# Nanobody mutants against an AsnC family transcriptional regulator

The surface covered by the nanobody consisted of a helix, the loop following it and an adjoining strand of the target, an AsnC family transcriptional regulator from Sphingomonadaceae. All structures and binding effects described here were predicted by computation, and none was measured.

Target sequence: MMQRFFIFVQAATGKASELGVAIAKSRISYIKDISSISGKWDLLLRVEIDGRRDVSQDVISQLFRFPNIVKTKTVVAYAVYDPADYTLEDDFD

Starting nanobody: QVQLQESGGGLVQAGGSLRLSCAASGTSVSSNIMGWYRQAPGKERELVAGILISGSTIYADSVKSRFTISRDNAKNTVYLQMNSLKPEDTAVYYCAARGVGEDSRMYWGQGTQVTVSS

Predicted structure:
């Protein structure tokens, strides 16, 4: 089963754009999108990963190669409210 | 406060070996992903080797099979054994620590110079 995480990332001073590009170019398969965000954090990563995998080994080890990541905060997200489950638009196909 | 102190750098001839040490205080090496980065003049800092909390290791392709990262939990110290050194390995080597919990922060050592002469 797939688990969803959001990872808030603080970049080294002045390096947020460079970092976002570097992470995007790395093509890490479990990172589904990267957003630039306002506030204390610079980037938001949406991560989807197989629940049988060790999140700390698989996620943090891949991010360890980016020295401009100063700190992160990881939040588990449970995908229990999918709008597609509450609409008839899929019936048009 | 987390402090990381590197030692063991120096001048060595190509083909030689060095062993770098990183003594940690204020945190346990067993509670962090520990690693070594290097930075050559005019270049960006790059990952050389990492050791996960589990003990699993990762290496940059350029150093694979030549360098070995290890950890001594009793001495709270991480090592980088560098064999078959090349002039392109010349850099300042930094020890780094990163926690793996919900809140994760990178800590850096001061760096130790490694110079490989031909």
């Amino acid at each position: 089963m797939m688990q969803r995480f959001f990872i808030f990332v603080q970049a080294a001073t002045g390096k947020a754009s460079e970092l976002g590009v570097a992470i995007a170019k790395s093509r890490i398969s479990y990172i589904k999108d990267i957003s630039s965000i306002s506030g204390k954090w610079d980037l938001l990563l949406r991560v989807e990963i197989d629940g049988r995998r060790d999140v700390s080994q698989d996620v943090i080890s891949q991010l360890f190669r980016f020295p401009n990541i100063v700190k992160t905060k990881t939040v588990v997200a449970y995908a229990v409210y999918d709008p597609a489950d509450y609409t008839l638009e899929d019936d048009f196909d | 406060q987390v402090q990381l102190q590197e030692s063991g750098g120096g001048l060595v001839q190509a083909g030689g070996s060095l062993r770098l040490s990183c003594a940690a205080s204020g945190t346990s090496v067993s509670s962090n992903i520990m690693g070594w980065y290097r930075q050559a003049p005019g270049k960006e800092r790059e990952l050389v080797a990492g050791i996960l909390i589990s003990g699993s290791t990762i290496y940059a392709d350029s150093v694979k099979s030549r360098f070995t990262i290890s950890r001594d939990n009793a001495k709270n110290t991480v090592y980088l054994q560098m064999n078959s050194l090349k002039p392109e390995d010349t850099a300042v080597y930094y020890c780094a620590a990163r926690g793996v919990g919900e809140d994760s922060r990178m800590y850096w050592g001061q760096g130790t110079q490694v110079t490989v002469s031909s």

Residues are numbered sequentially along each chain, not by an antibody scheme. At the start, binder Ile33, Tyr37, Leu47, Arg98 and Met106 surrounded Phe64 of the target helix, while CDR3 formed backbone hydrogen bonds with Val70, Thr72 and Thr74 of the target strand. Each mutant was made from, and compared with, the best design so far, termed the incumbent.

## Met34→Ile

Met34→Ile, in CDR1, was predicted to be neutral. Both hydrophobic side chains only grazed target Phe64, so the exchange probably mattered little to the interface. The starting design remained the incumbent.

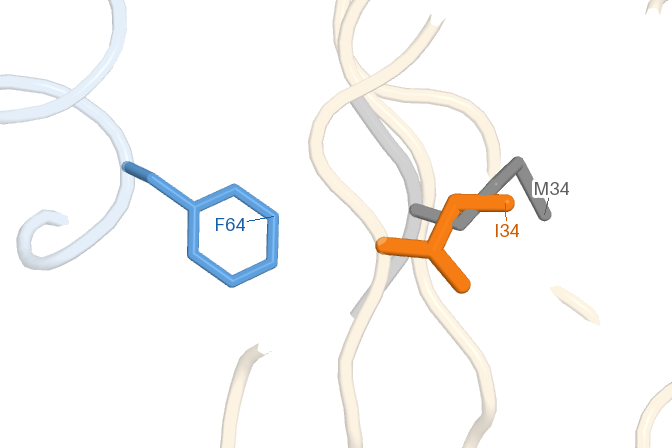
Met34→Ile near target Phe64, with the old side chain in gray, the new one in orange and target residues in blue. Throughout, dashed lines are the polar contacts of just the one model drawn; the text counts only contacts that most of the models share.

## Ile33→Asn

Computed binding went up with Ile33→Asn, and this CDR1 mutant became the incumbent. Isoleucine had packed against target Ile60, Ser61 and Phe64. Asparagine gave up Ile60 but kept the other contacts and hydrogen-bonded to Ser61, suggesting that an amide suited this partly polar patch. Elsewhere, binder Ala96 met Phe64, and binder Arg98 gained a hydrogen bond to the backbone of target Phe66.

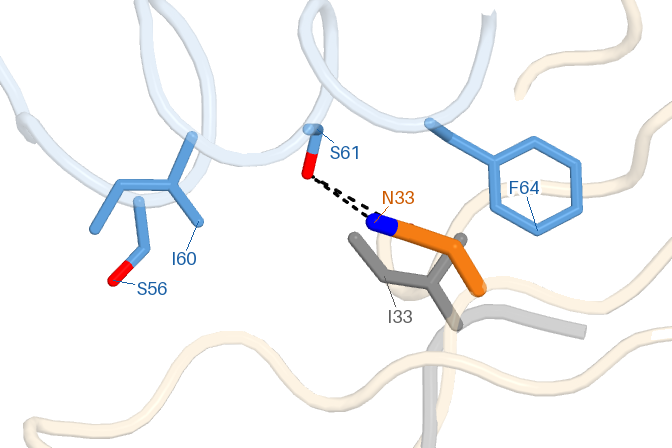
Ile33→Asn with target Ser56, Ile60, Ser61 and Phe64.

## Met106→Lys

Predicted affinity was far lower for Met106→Lys, which was discarded. This CDR3 methionine had rested against target Phe64 while its backbone paired with target Val70. The mutant could not be placed reliably on the target, plausibly because lysine brought a charge into a hydrophobic site.

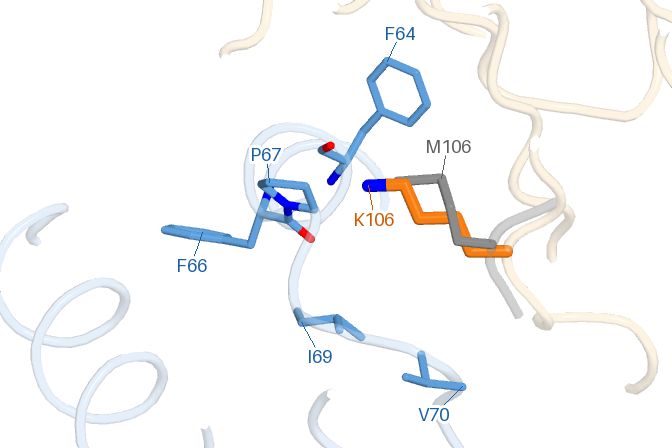
Met106→Lys laid onto the earlier pose, with target Phe64, Phe66, Pro67, Ile69 and Val70.

## Ile58→Thr

Ile58→Thr, in CDR2, was predicted to be strongly deleterious and was not kept. No dependable binding mode emerged, although isoleucine had made only marginal contact with target Arg65. The contacts did not explain so large a loss.

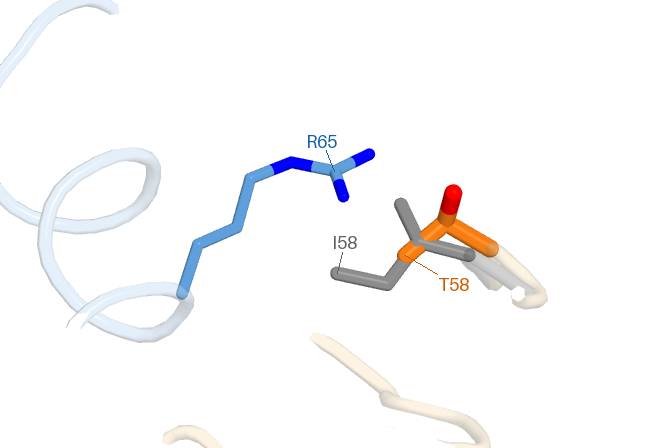
Ile58→Thr superimposed on the earlier pose, near target Arg65.

## Ser104→Gly

With Ser104→Gly, computed binding fell sharply, and the incumbent stood. This CDR3 serine had hydrogen-bonded to target Thr72, both backbone to backbone and through a side-chain interaction. The mutant had no well-defined pose, perhaps because flexible glycine loosened the segment that paired with the target strand.

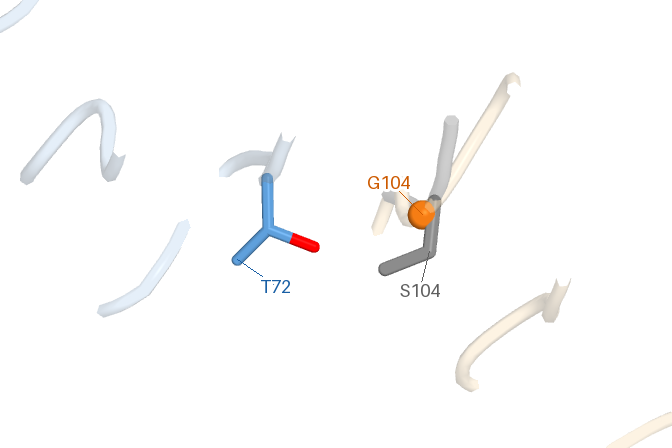
Ser104→Gly laid onto the earlier pose, beside target Thr72.

## Gly101→Leu

Gly101→Leu lowered predicted affinity and was dropped. The CDR3 glycine had just reached target Thr74, whereas leucine made no persistent target contact, and binder Arg98 lost its hydrogen bond to the target Phe66 backbone. The loop may have relied on a conformation that glycine adopts more easily.

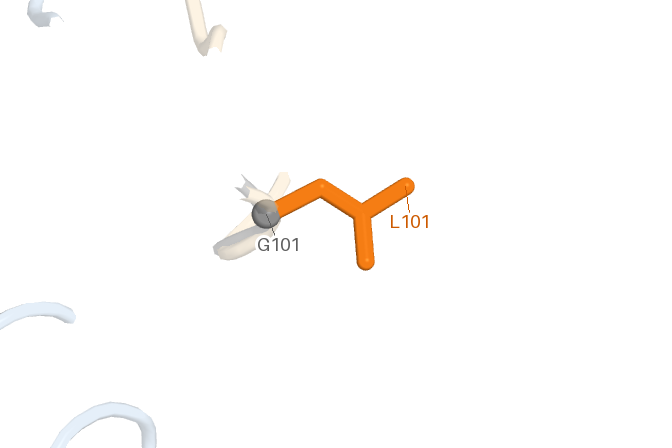
Gly101→Leu, with no target residue close enough to be drawn.

## Leu52→Pro

The CDR2 mutation Leu52→Pro was predicted to be highly deleterious and was rejected. Leucine had lain against target Ser61, and without it the placement of the nanobody became uncertain. Proline has a shorter reach and restricts the backbone, and either property could have contributed.

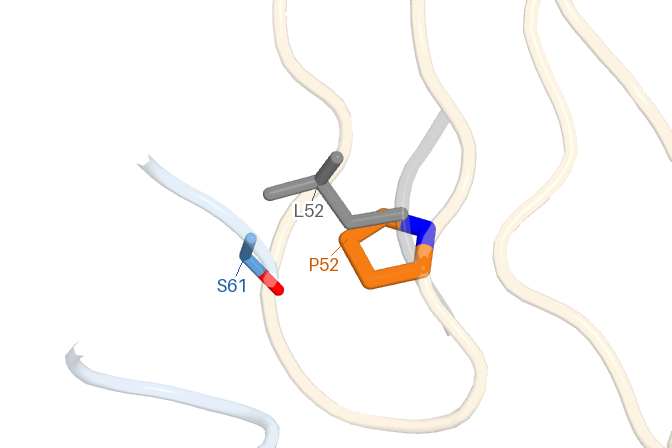
Leu52→Pro beside target Ser61.

## Ser104→Ala

Predicted affinity was much higher for Ser104→Ala, which became the incumbent. Alanine preserved the backbone pairing with target Thr72 while giving up serine's additional hydrogen bond. Binder Glu102 gained packing and a salt bridge with target Lys73, and binder Leu52 reached target Phe64 as binder Leu47 left it. The hydroxyl thus appeared dispensable, while a methyl group may have supplied restraint that glycine lacked.

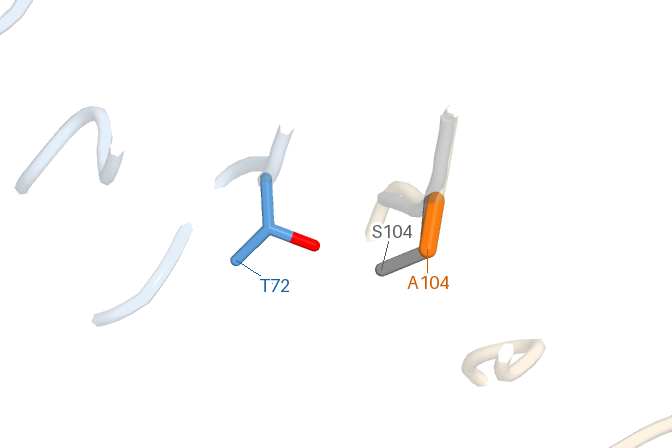
Ser104→Ala beside target Thr72.

## Ala104→Ile

Ala104→Ile sent computed binding steeply down, so alanine was retained. The pose shifted, and isoleucine lay against target Pro67 instead of pairing with Thr72. Binder Leu47 regained target Phe64, but binder Ala96, Arg98 and Val100 lost their packing on target Phe64, Ile69 and Ser56, respectively. Together, the variants at this position suggested room for a small side chain but not a bulky, branched one.

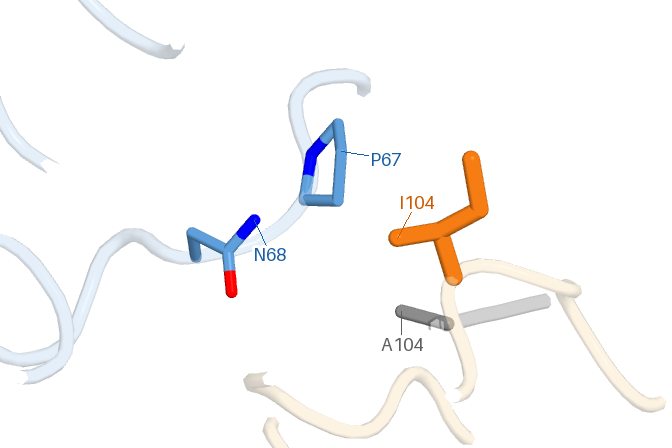
Ala104→Ile with the old binder laid onto the new pose, showing target Pro67 and Asn68.

## Ala97→Tyr

A large drop in predicted affinity followed Ala97→Tyr, and the mutation was not carried forward. Alanine, at the base of CDR3, had only brushed target Phe64. The mutant gave no credible complex, possibly because the aromatic ring disturbed the base of the loop.

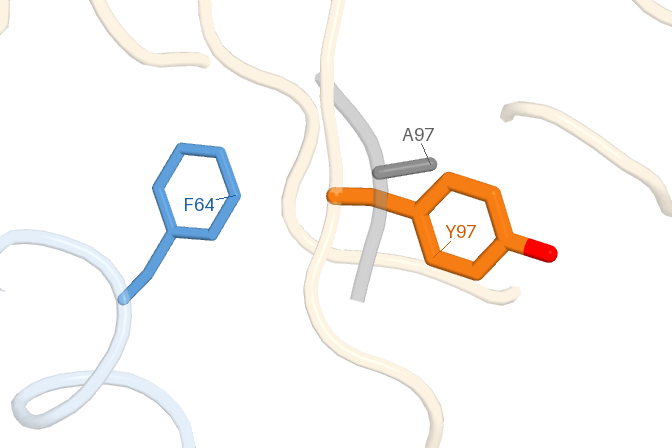
Ala97→Tyr superimposed on the earlier pose, near target Phe64.

## Ala96→Asn

Ala96→Asn was predicted to be strongly deleterious, leaving the incumbent in place. This CDR3 alanine had packed against target Phe64, which asparagine hardly reached. Binder Tyr37 also lost its packing on that ring, Arg98 its hydrogen bond to the target Ile69 backbone, and Glu102 its packing on target Lys73, although binder Met106 gained target Pro67, Ile69 and Val70. A larger, polar group seemed to unsettle the pocket around Phe64.

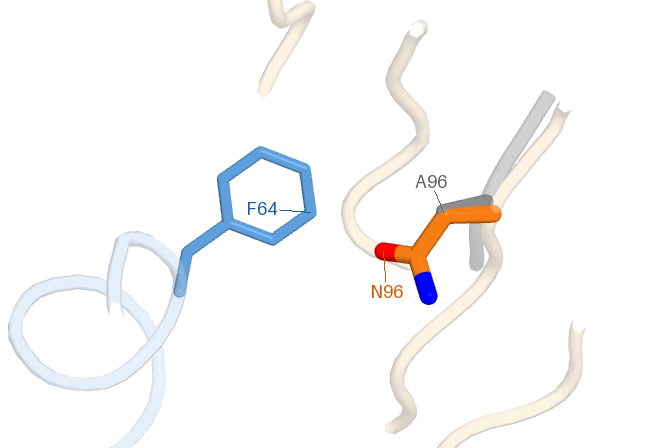
Ala96→Asn beside target Phe64.

## Arg98→Leu

Arg98→Leu, in CDR3, was predicted to be beneficial and gave the new incumbent. Arginine had hydrogen-bonded to the backbone of target Leu63, Phe66 and Ile69 and packed against Phe64 and Ile69. Leucine instead packed against Leu63 and Phe64, while binder Tyr37 gained a hydrogen bond to the target Arg65 backbone. Burying arginine's charge may have cost more than its hydrogen bonds returned.

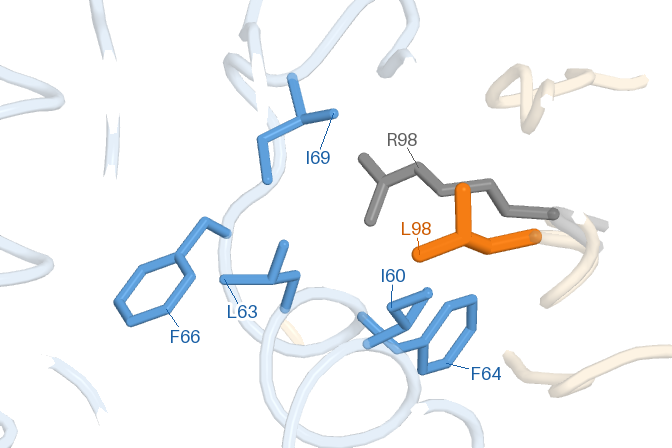
Arg98→Leu with target Ile60, Leu63, Phe64, Phe66 and Ile69.

## Asn33→Gly

Computed binding went down with Asn33→Gly, so asparagine stayed. Glycine lost the hydrogen bond to target Ser61 and kept only faint contact with Ser61 and Phe64. Binder Leu52 reached target Asp58 and Gln62, and binder Ile53 reached Ser61, but binder Val100 left target Ser56. Since asparagine outperformed both isoleucine and glycine, its combination of packing and hydrogen bonding probably mattered.

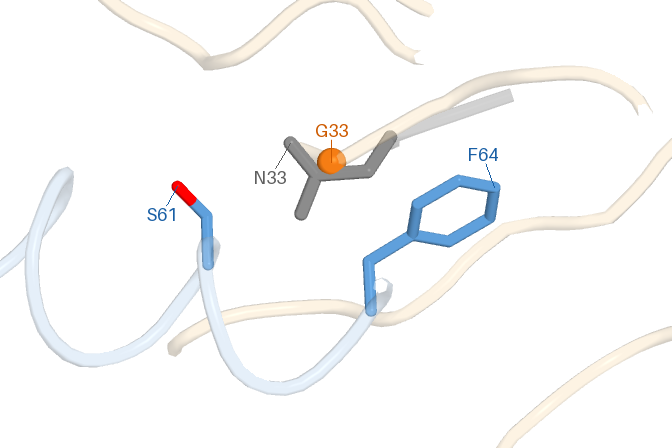
Asn33→Gly with target Ser61 and Phe64.

## Ile58→Asp

Predicted affinity was essentially unchanged by Ile58→Asp, which was not adopted. Isoleucine's slight contact with target Arg65 disappeared, and aspartate formed no lasting salt bridge in its place. Binder Leu52 left target Phe64, and binder Val100 exchanged target Ser56 for Gln57. The contacts did not reveal why aspartate was tolerated when threonine, in an earlier incumbent, was not.

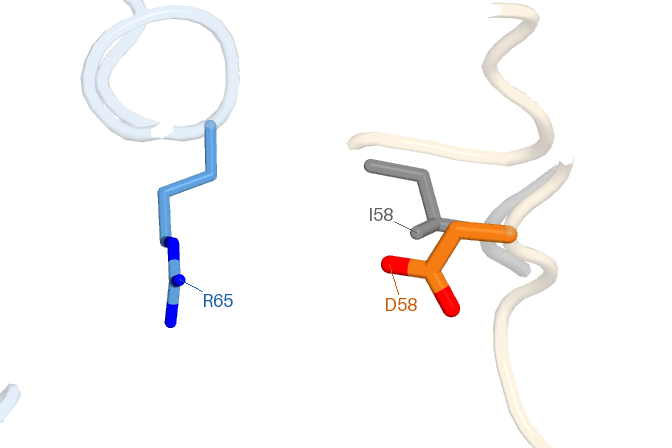
Ile58→Asp near target Arg65.

## Ile53→Thr

Ile53→Thr left computed binding about level, and the incumbent was kept. The CDR2 isoleucine had skimmed target Gln57, and threonine skimmed both Gln57 and Ser61. Such a peripheral site apparently accepted either polarity.

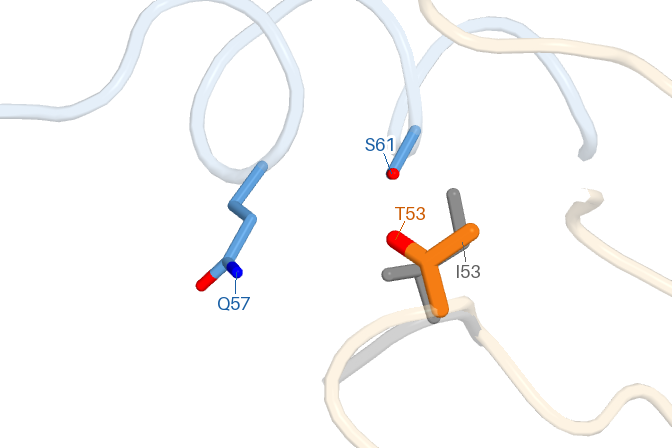
Ile53→Thr with target Gln57 and Ser61.

## Ser54→His

Ser54→His, also in CDR2, was predicted to be neutral and was not retained. Histidine packed against target Gln57, which serine had scarcely reached. Added contact with a polar residue at the rim seemed to be worth little.

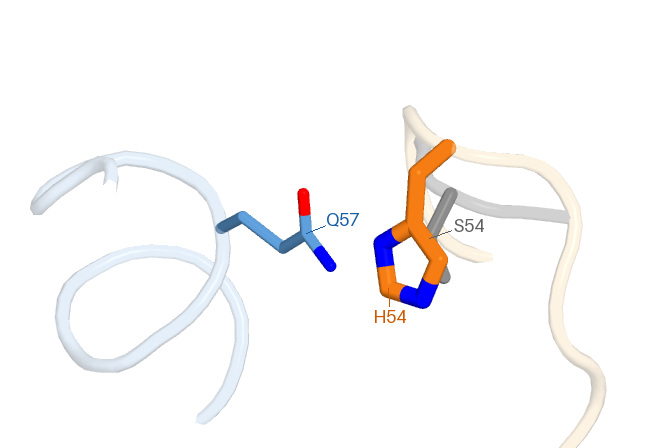
Ser54→His beside target Gln57.

## Glu102→Pro

Glu102→Pro made no appreciable difference to predicted affinity, so glutamate remained. Packing against target Lys73 was lost, but the CDR3 backbone still hydrogen-bonded to target Thr74, presumably through its carbonyl, since proline has no amide hydrogen. The main chain appeared to matter more here than the side chain.

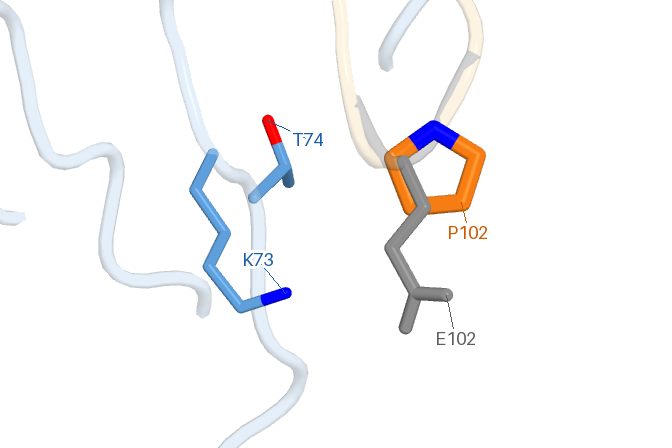
Glu102→Pro with target Lys73 and Thr74.

## Ile33→Asn + Arg98→Leu + Ser104→Ala

The best design overall carried Ile33→Asn + Arg98→Leu + Ser104→Ala. Its predicted affinity was far higher than that of the starting nanobody, and its interface was modelled with confidence.

Final nanobody: QVQLQESGGGLVQAGGSLRLSCAASGTSVSSNNMGWYRQAPGKERELVAGILISGSTIYADSVKSRFTISRDNAKNTVYLQMNSLKPEDTAVYYCAALGVGEDARMYWGQGTQVTVSS

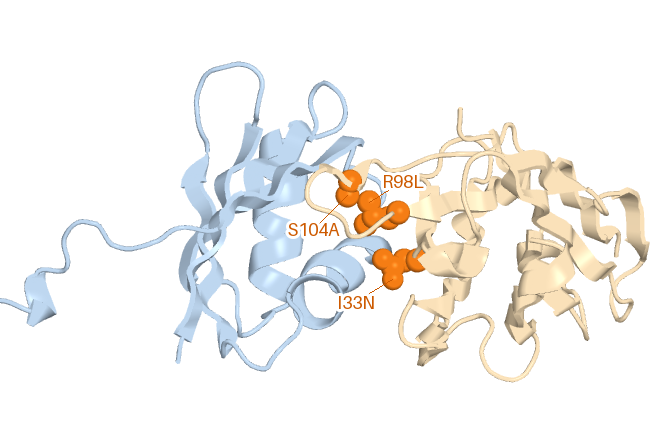
The final complex, with the target in pale blue, the binder in pale orange and side chains that differ from the start as orange spheres.

## What the predictions favored

The predictions favored a largely nonpolar enclosure for target Phe64, with small Ala96 and aliphatic Leu52, Leu98 and Met106 on the binder. Binder Asn33 suited the edge of this site, where it could also hydrogen-bond to target Ser61. Framework Tyr37 and Trp108 covered target Pro67, and binder Val100 covered target Ser56 and Ile60, although none of these was varied.

Along the target strand, the favored arrangement paired the backbone of binder positions 102, 104 and 106 with target Thr74, Thr72 and Val70. Alanine was the best residue tried at 104, and binder Asp103, also not varied, supplied a salt bridge to target Lys73.

On the binder, the predictions argued against positive charge at 98 or 106, asparagine at 96, bulk at 97, 101 or 104, glycine at 33 or 104, proline at 52 and, for unclear reasons, threonine at 58. The substitutions tried at 34, 53, 54 and 102 were tolerated without predicted gain. Overall, the target appeared to favor close hydrophobic packing around its Phe64 and an undisturbed CDR3 backbone along its strand.